A Helical Minibinder Against an SCP2 Domain

The surface this binder covers is mostly helical, with a hydrophobic stretch of methionine, leucine, valine and proline side chains, and polar and charged groups around it. It belongs to an SCP2 domain-containing protein from an unclassified Chloroflexota bacterium, and the sequence shown may be just one domain of that protein.

Target sequence: MLRAVVSLSIDYLGKLCKGFDLAEEKMAKFPTPQWTQAFMDKLNHDAQYGEIARNWEGDIYLIIDPSGSLSSQVVMYFDLWHGKCRQAYVVDNLDAQKPAFTFKAPYDTMVRVMKGELHVMQALLTRKVHLEGNFTVLMRSVPVVLDFVRCAQEITDSIV

The starting binder, 64 residues in three helices: MTLEEEVDMAFEAFDEAMEEAYRQYMKGEISDEEYDAKVERIFRNFKRKMKKLLGDGDWEDFFA

In silico complex, binder last:
Amino acid sequence: MLRAVVSLSIDYLGKLCKGFDLAEEKMAKFPTPQWTQAFMDKLNHDAQYGEIARNWEGDIYLIIDPSGSLSSQVVMYFDLWHGKCRQAYVVDNLDAQKPAFTFKAPYDTMVRVMKGELHVMQALLTRKVHLEGNFTVLMRSVPVVLDFVRCAQEITDSIV
Amino acid sequence: MTLEEEVDMAFEAFDEAMEEAYRQYMKGEISDEEYDAKVERIFRNFKRKMKKLLGDGDWEDFFA
């Protein structure tokens, strides 16, 4: 039972009680460098992730293919090590790093996962998110993957 | 219950089982070998459930 819906209102202040200003603005910042930095900060300060991932050793690419509002591919790198993210940034090309794991999906699919609308393990099983990397390591570490996604979900809702 | 709802419930049960086994492992309550056995059993149970729900298909490669 996961629902992550947060609405923001803009109050034009006492312009007199009469004006509801319902400017519904959707500011989708994923997958920008700003989002990437916010996610690294979240991972480095989230105590639960720090504990769950304390033995994890494996950097990753998130490869986000064009769909919906995203017109070109974006690749994000995260150097995940022992419950910390030591480095994170948007890379110019796939050859910049050689990560232990690669997760690739269309933008709209990634957003659904981050909003809790598509379960990440279901996405992997049905190949809506493509994985490259050592499957055995990943399977032993499903809770680490789930908590990584939880952290992403929490900052995505905060951006809205 | 729809097929989609049954699949969602199967993933929720899988997640809960994995999280509990992992918690025990990370707290030192079970050994490496005990954890590996639990993981294998959880995946086997989940694979059986998914086979009942979806039949044979490409999803099985995830468990190969």

All structures and binding effects here are computed, and none has been measured. A script chooses the mutations, and each design is built on the best one so far, the current lead, and compared with it. The starting binder is the first to hold that role.

1. What happens when Glu19Ile and Tyr22Asp go into the binder's first helix? The design ranks far worse, and no reliable bound structure emerges. In the current lead, Glu19 rests against the target's Pro143, while Tyr22 packs on Ile52 and Pro143 and hydrogen bonds to the Ile52 backbone. A short, charged aspartate is unlikely to do both of the tyrosine's jobs, although the isoleucine may share the blame.

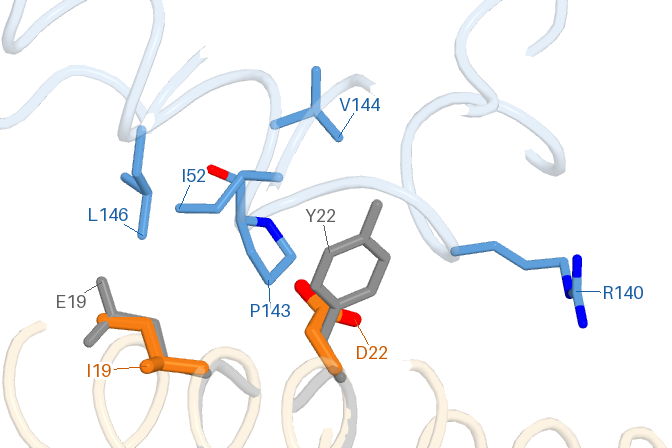
Tyr22Asp and Glu19Ile laid onto the earlier pose near the target's Ile52 and Pro143, with old side chains in gray, new ones in orange and target residues in blue. In every panel, a dashed line is a polar contact in that particular model; the discussion ignores those that don't recur across predictions.

2. How does the second helix respond to Tyr35Ile and Phe46Val? Predicted binding drops sharply, and the binder's placement becomes uncertain. Tyr35 lies against the target's Arg140 and hydrogen bonds to its backbone, whereas Phe46 only grazes Leu125. Isoleucine has no hydroxyl for that bond, and both replacements are β-branched, which helices tend to disfavor. Either mutation could be responsible.

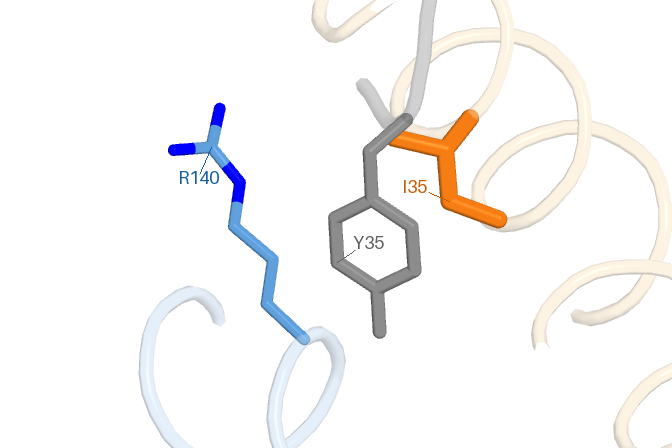
Tyr35Ile beside the target's Arg140.

3. What about the conservative pair Glu19Asp and Asp36Asn? Together they are computed to be unfavorable. The shorter Asp19 hardly reaches the target's Pro143, where the glutamate packs. In the second helix, Asn36 still hydrogen bonds to the target's Arg140, but without a charge it cannot form the aspartate's salt bridge. Both contacts weaken, so each may contribute.

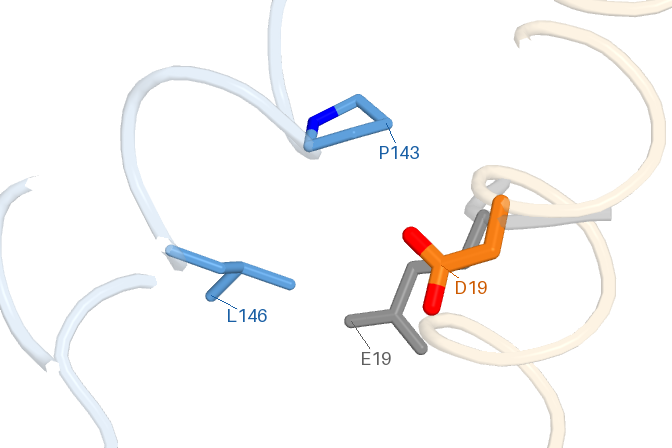
Glu19Asp near the target's Pro143 and Leu146.

4. How do Glu12Gln and Phe14Ala fare in the first helix? They are predicted to be very damaging, leaving no well-defined complex. Glu12 has no lasting contact with the target, but Phe14 sits on its Met121 and Val142. Cutting that ring down to a methyl group probably leaves a hydrophobic gap, making the alanine the likelier cause, though it is not tested alone.

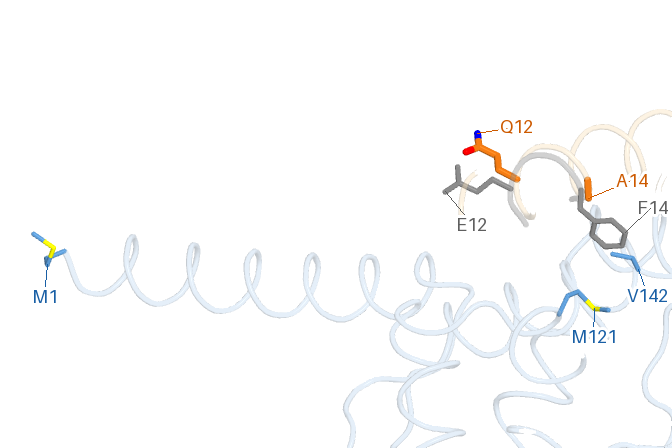
Phe14Ala and Glu12Gln, with the target's Met121 and Val142.

5. What does Phe46Trp do by itself? This design is predicted to bind worse. The binder's Phe46 only brushes the target's Leu125, so a larger ring might be expected to reach more surface. However, the model cannot place this variant with confidence, and the contacts offer no explanation.

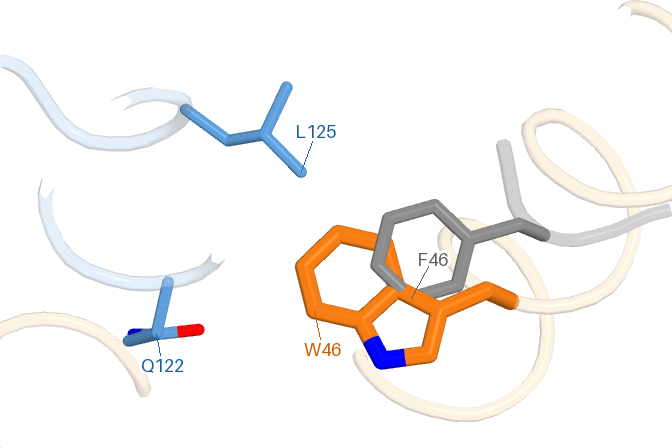
Phe46Trp near the target's Gln122 and Leu125.

6. Where do Phe11Arg and Asp15Asn leave the binder? It ranks much worse and has no dependable docking position. In the current lead, Phe11 spreads across the target's His119, Met121, Gln122 and Leu125. One helical turn away, Asp15 hydrogen bonds to His119 and packs against it and Leu146. A long, positive arginine may suit this partly greasy patch poorly, but its effect cannot be separated from the loss of the aspartate's charge.

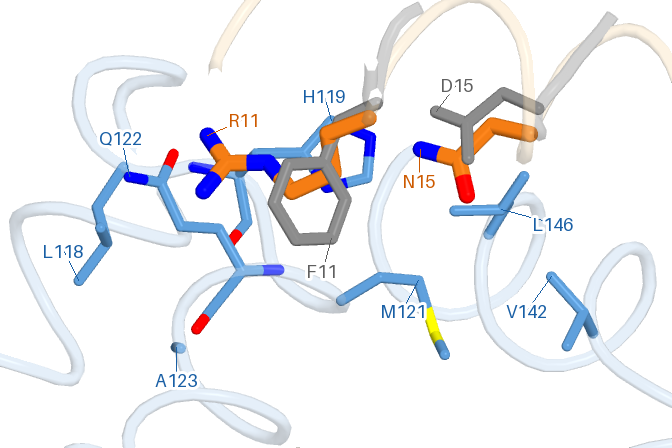
Phe11Arg and Asp15Asn laid onto the earlier pose, with the target's His119, Met121, Gln122 and Leu146.

7. What comes of combining Met26Gln with Asp32Glu? The pair is predicted to diminish binding greatly, and the pose is unresolved. Met26, toward the end of the binder's first helix, packs on the target's loop residue Arg54 and makes a backbone hydrogen bond with it. Asp32, in the second helix, forms a salt bridge with Arg140. Glutamine is close to methionine in length and glutamate keeps the negative charge, so neither is an obvious culprit.

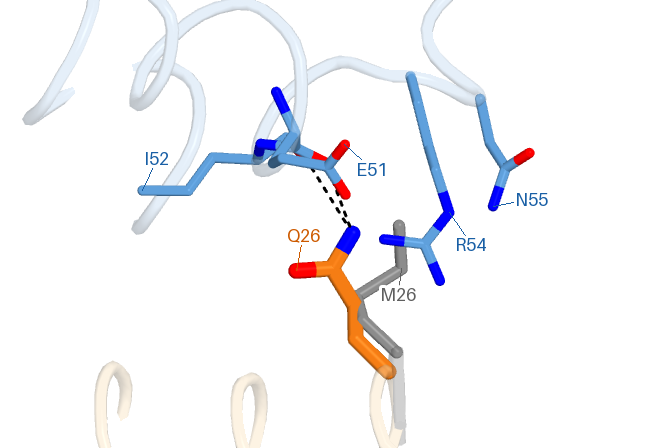
Met26Gln beside the target's Ile52, Arg54 and Asn55.

8. Does Arg23Tyr, in the first helix, make a difference? It is predicted to boost binding, and the design becomes the current lead. The contacts do not show why. Neither the arginine nor the tyrosine touches the target consistently, and the only other change is that the binder's Phe14 stops packing on Met121. The benefit may be indirect, perhaps through how the helix sits.

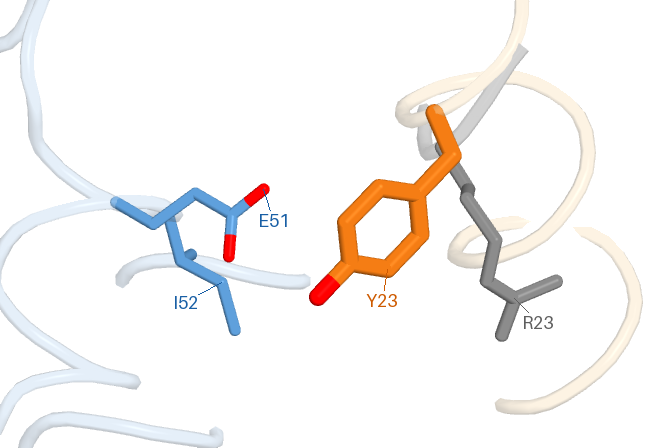
Arg23Tyr near the target's Glu51 and Ile52.

9. With Tyr23 in place, how do Tyr35Glu and Phe43Tyr perform? They are computed to be strongly unfavorable, with no trustworthy arrangement of the two chains. Glutamate could in principle pair with the target's Arg140, but it gives up the ring that Tyr35 lays against that residue. Phe43, also in the second helix, packs on the target's Met139 and Val142, where an added hydroxyl may find no polar partner. Both explanations remain open.

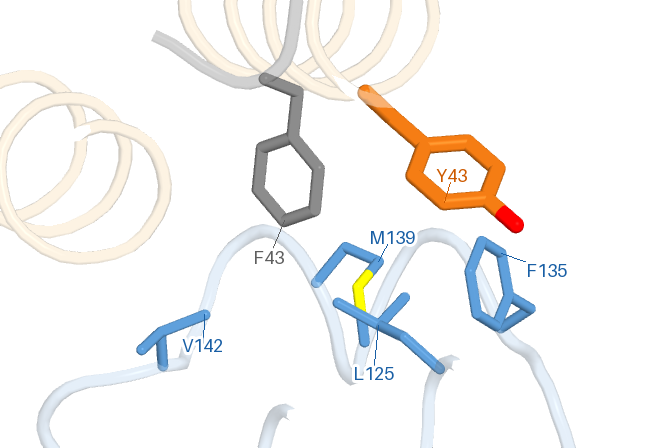
Phe43Tyr among the target's Leu125, Phe135, Met139 and Val142.

10. What is the effect of exchanging one ring for another with Tyr22His? The design is predicted to bind far worse. The binder's His22 still packs on the target's Ile52 and Pro143, but the hydrogen bond to the Ile52 backbone is gone. This single mutation suggests that tyrosine's long reach and hydroxyl matter here, which also fits the earlier result with aspartate.

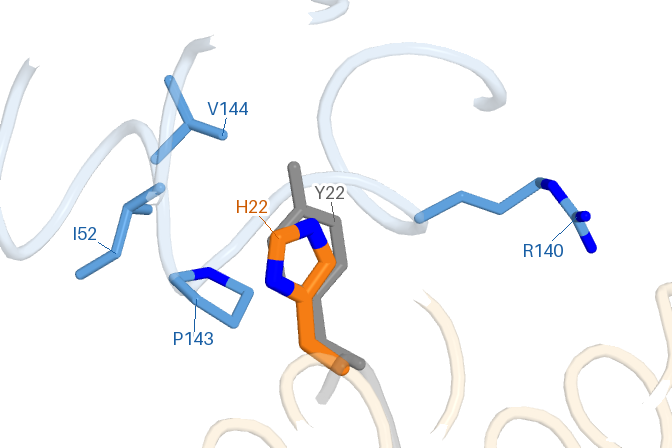
Tyr22His beside the target's Ile52 and Pro143.

11. How does the first helix take Phe14Tyr and Asp15Gln? The result ranks well below the current lead, and its bound geometry is unclear. Phe14 packs on the target's Val142, while Asp15 hydrogen bonds to His119 and packs on it and Leu146. The tyrosine may push a hydroxyl into nonpolar surroundings, or the longer glutamine may overshoot the histidine.

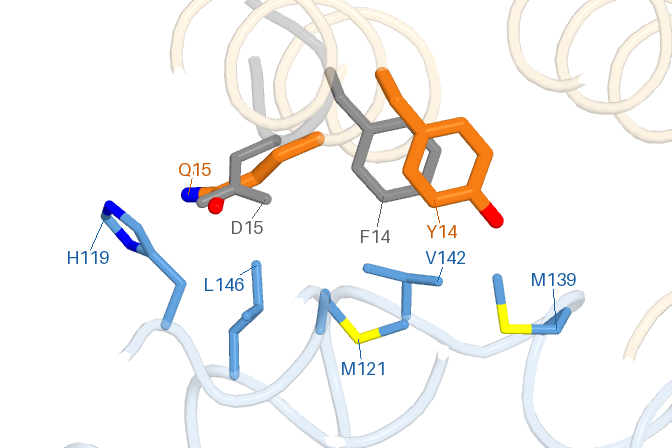
Asp15Gln and Phe14Tyr near the target's His119, Val142 and Leu146.

12. What follows from Met26Gly? The mutation is predicted to be highly damaging, and the binder finds no convincing position. A backbone hydrogen bond to the target's Arg54 needs no side chain in principle, but the methionine's packing against that arginine does. Glycine also tends to loosen helices, so it may unsettle the backbone that makes the bond.

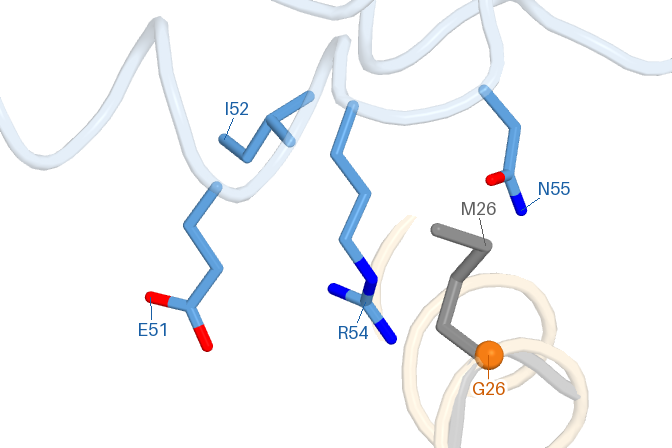
Met26Gly laid onto the earlier pose, next to the target's Ile52, Arg54 and Asn55.

13. How does Phe46Tyr compare with the current lead? It ranks far worse, with no credible model of the complex. The mutation adds just a hydroxyl to a binder ring that makes only glancing contact with the target's Leu125. That contact does not account for so large a loss, though burying a polar group could be costly.

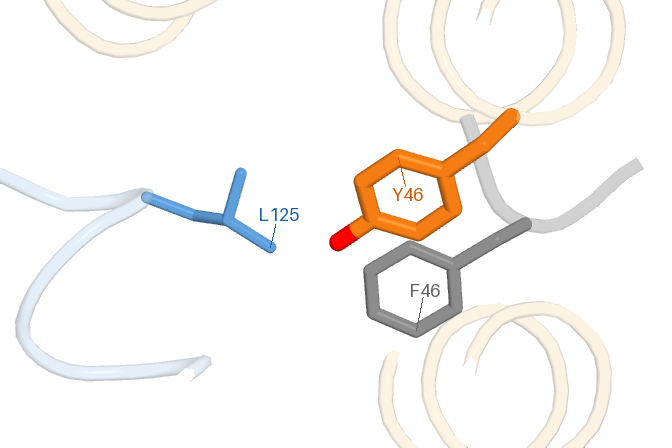
Phe46Tyr near the target's Leu125.

14. What if Glu19Tyr and Phe46Trp arrive together? The combination is predicted to be advantageous and takes over as the current lead. Where Glu19 packs only on the target's Pro143, Tyr19 covers Ile52, Pro143 and Leu146 and hydrogen bonds to Asp147, an acid that a glutamate would tend to repel. Trp46 trades a faint touch on Leu125 for packing on His119, Met121 and Gln122. Nearby binder residues adjust too: Phe14 gains His119 and Met121, Phe43 gains Met121, Phe11 loses Met121 and Gln122, and Asp15 stops packing on His119. Since Phe46Trp alone ranks worse in the starting binder, its value may depend on Tyr19 or Tyr23. Tyr19 is not tested alone, so the credit stays with the pair.

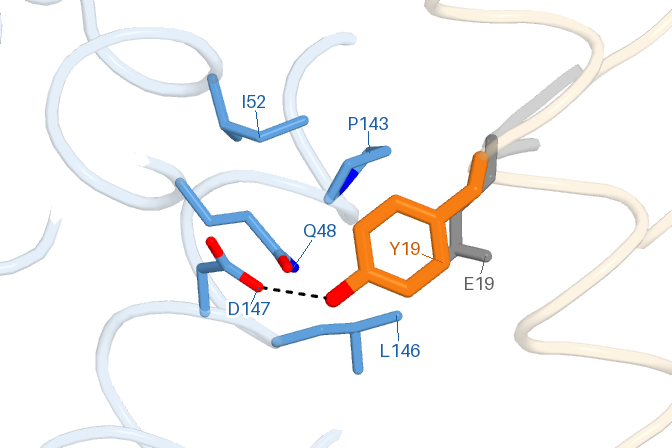
Glu19Tyr with the target's Ile52, Pro143, Leu146 and Asp147.

15. What do Phe11Asp and Met26Gln bring to this background? The design is predicted to bind better, and both mutations carry forward. By now the binder's Phe11 packs only on the target's His119, and the smaller, polar Asp11 keeps that contact. Gln26 retains the methionine's packing on Arg54 and adds hydrogen bonds to Arg54, one involving backbone, and to the Ile52 backbone. An amide seems well suited to this polar edge, though the gain cannot be assigned to it alone. The poor showing of Met26Gln in design 7 may reflect Asp32Glu or the different background.

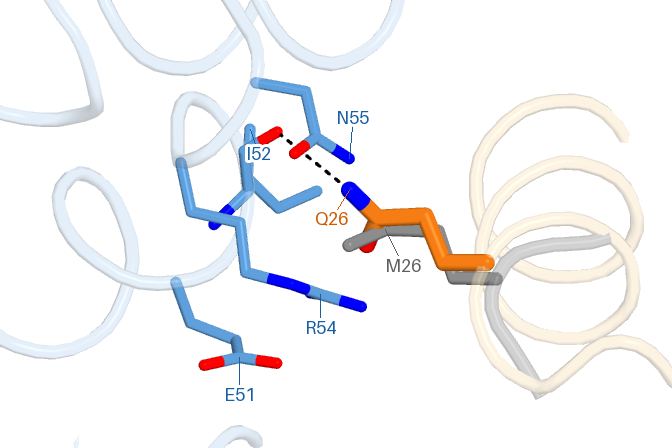
Met26Gln near the target's Ile52 and Arg54, with the old binder laid onto the new pose.

16. What changes with Asp15Asn and Asp58Ala? The pair is predicted to be tolerated, ranking about level with the current lead, and is not kept. Asn15 preserves the hydrogen bond to the target's His119 and the packing on Leu146, suggesting that a charge is not essential here. In the third helix, Ala58 gives up only a marginal contact with Thr126. The binder's Met18 picks up packing on Pro143, with no clear net benefit.

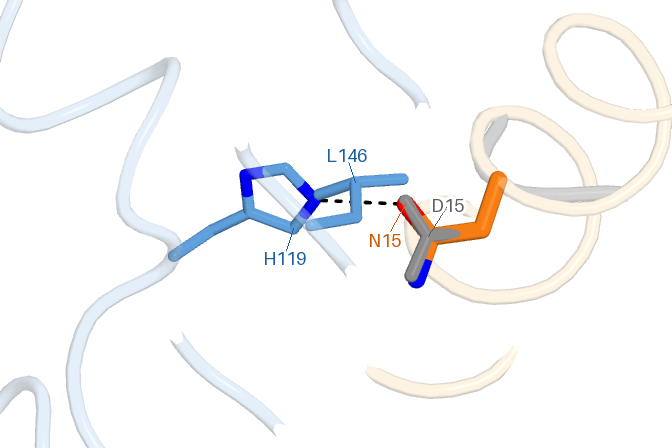
Asp15Asn with the target's His119 and Leu146.

17. How do Phe14Tyr and Tyr25Gln play out in the first helix? Binding is predicted to be much worse. Tyr14 packs on the target's His119, Met121 and Val142 just as the phenylalanine does, and Gln25 loses only a fleeting contact with Arg140. Elsewhere in the binder, Asp36 gains packing on Arg140, but Phe43 lets go of Met121 and Val142, and Tyr19 stops packing on Asp147. The new hydroxyl may disturb the hydrophobic cluster, although Gln25 could also contribute.

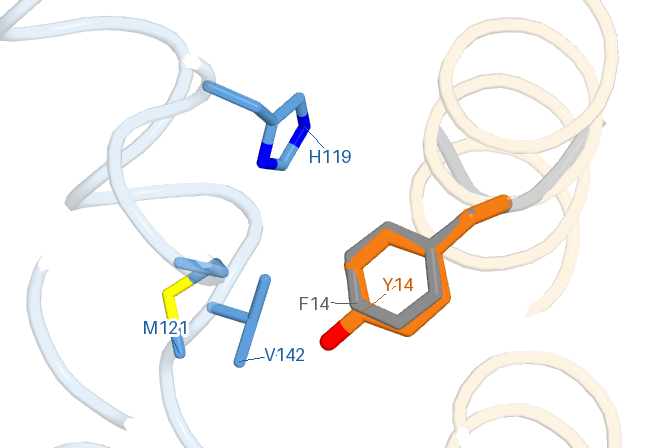
Phe14Tyr among the target's His119, Met121 and Val142.

The best overall is design 15, which carries Phe11Asp, Glu19Tyr, Arg23Tyr, Met26Gln and Phe46Trp. It ranks far better than the starting binder, and its interface is predicted with confidence.

Final sequence: MTLEEEVDMADEAFDEAMYEAYYQYQKGEISDEEYDAKVERIFRNWKRKMKKLLGDGDWEDFFA

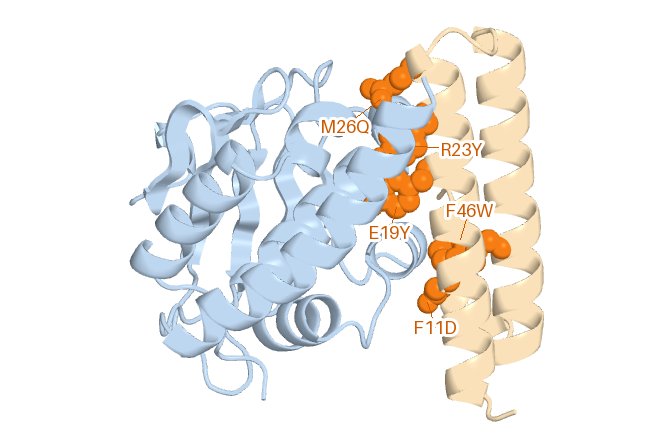
The final complex, with the target in pale blue, the binder in pale orange and the side chains that differ from the start as orange spheres.

So what does this target want? The predictions favor aromatic cover for its hydrophobic stretch. The binder's Phe14 and Phe43 sit over Met121 and Val142, with Met18 also on Val142. Trp46 packs on Met121 and Gln122, though it is favored only in the company of Tyr19 and Tyr23, and Trp59 and Phe62 cover Leu125.

Around that center, the predictions favor side chains that both pack and hydrogen bond: the binder's Tyr19 to the target's Asp147, Tyr22 to the Ile52 backbone, Gln26 to Ile52 and Arg54, and Tyr35 to the Arg140 backbone. Tyr23 also rests on Ile52 in the final model. Asp36 supplies a salt bridge to Arg140, while short polar residues suit His119, with aspartate at binder position 11 and aspartate or asparagine at 15.

The predictions argue against histidine at binder position 22, glycine at 26 and tyrosine at 46, each tested alone. With less certainty, because these mutations come in pairs, they also discourage shrinking Phe14, replacing Tyr35, or adding a hydroxyl to Phe14 or Phe43.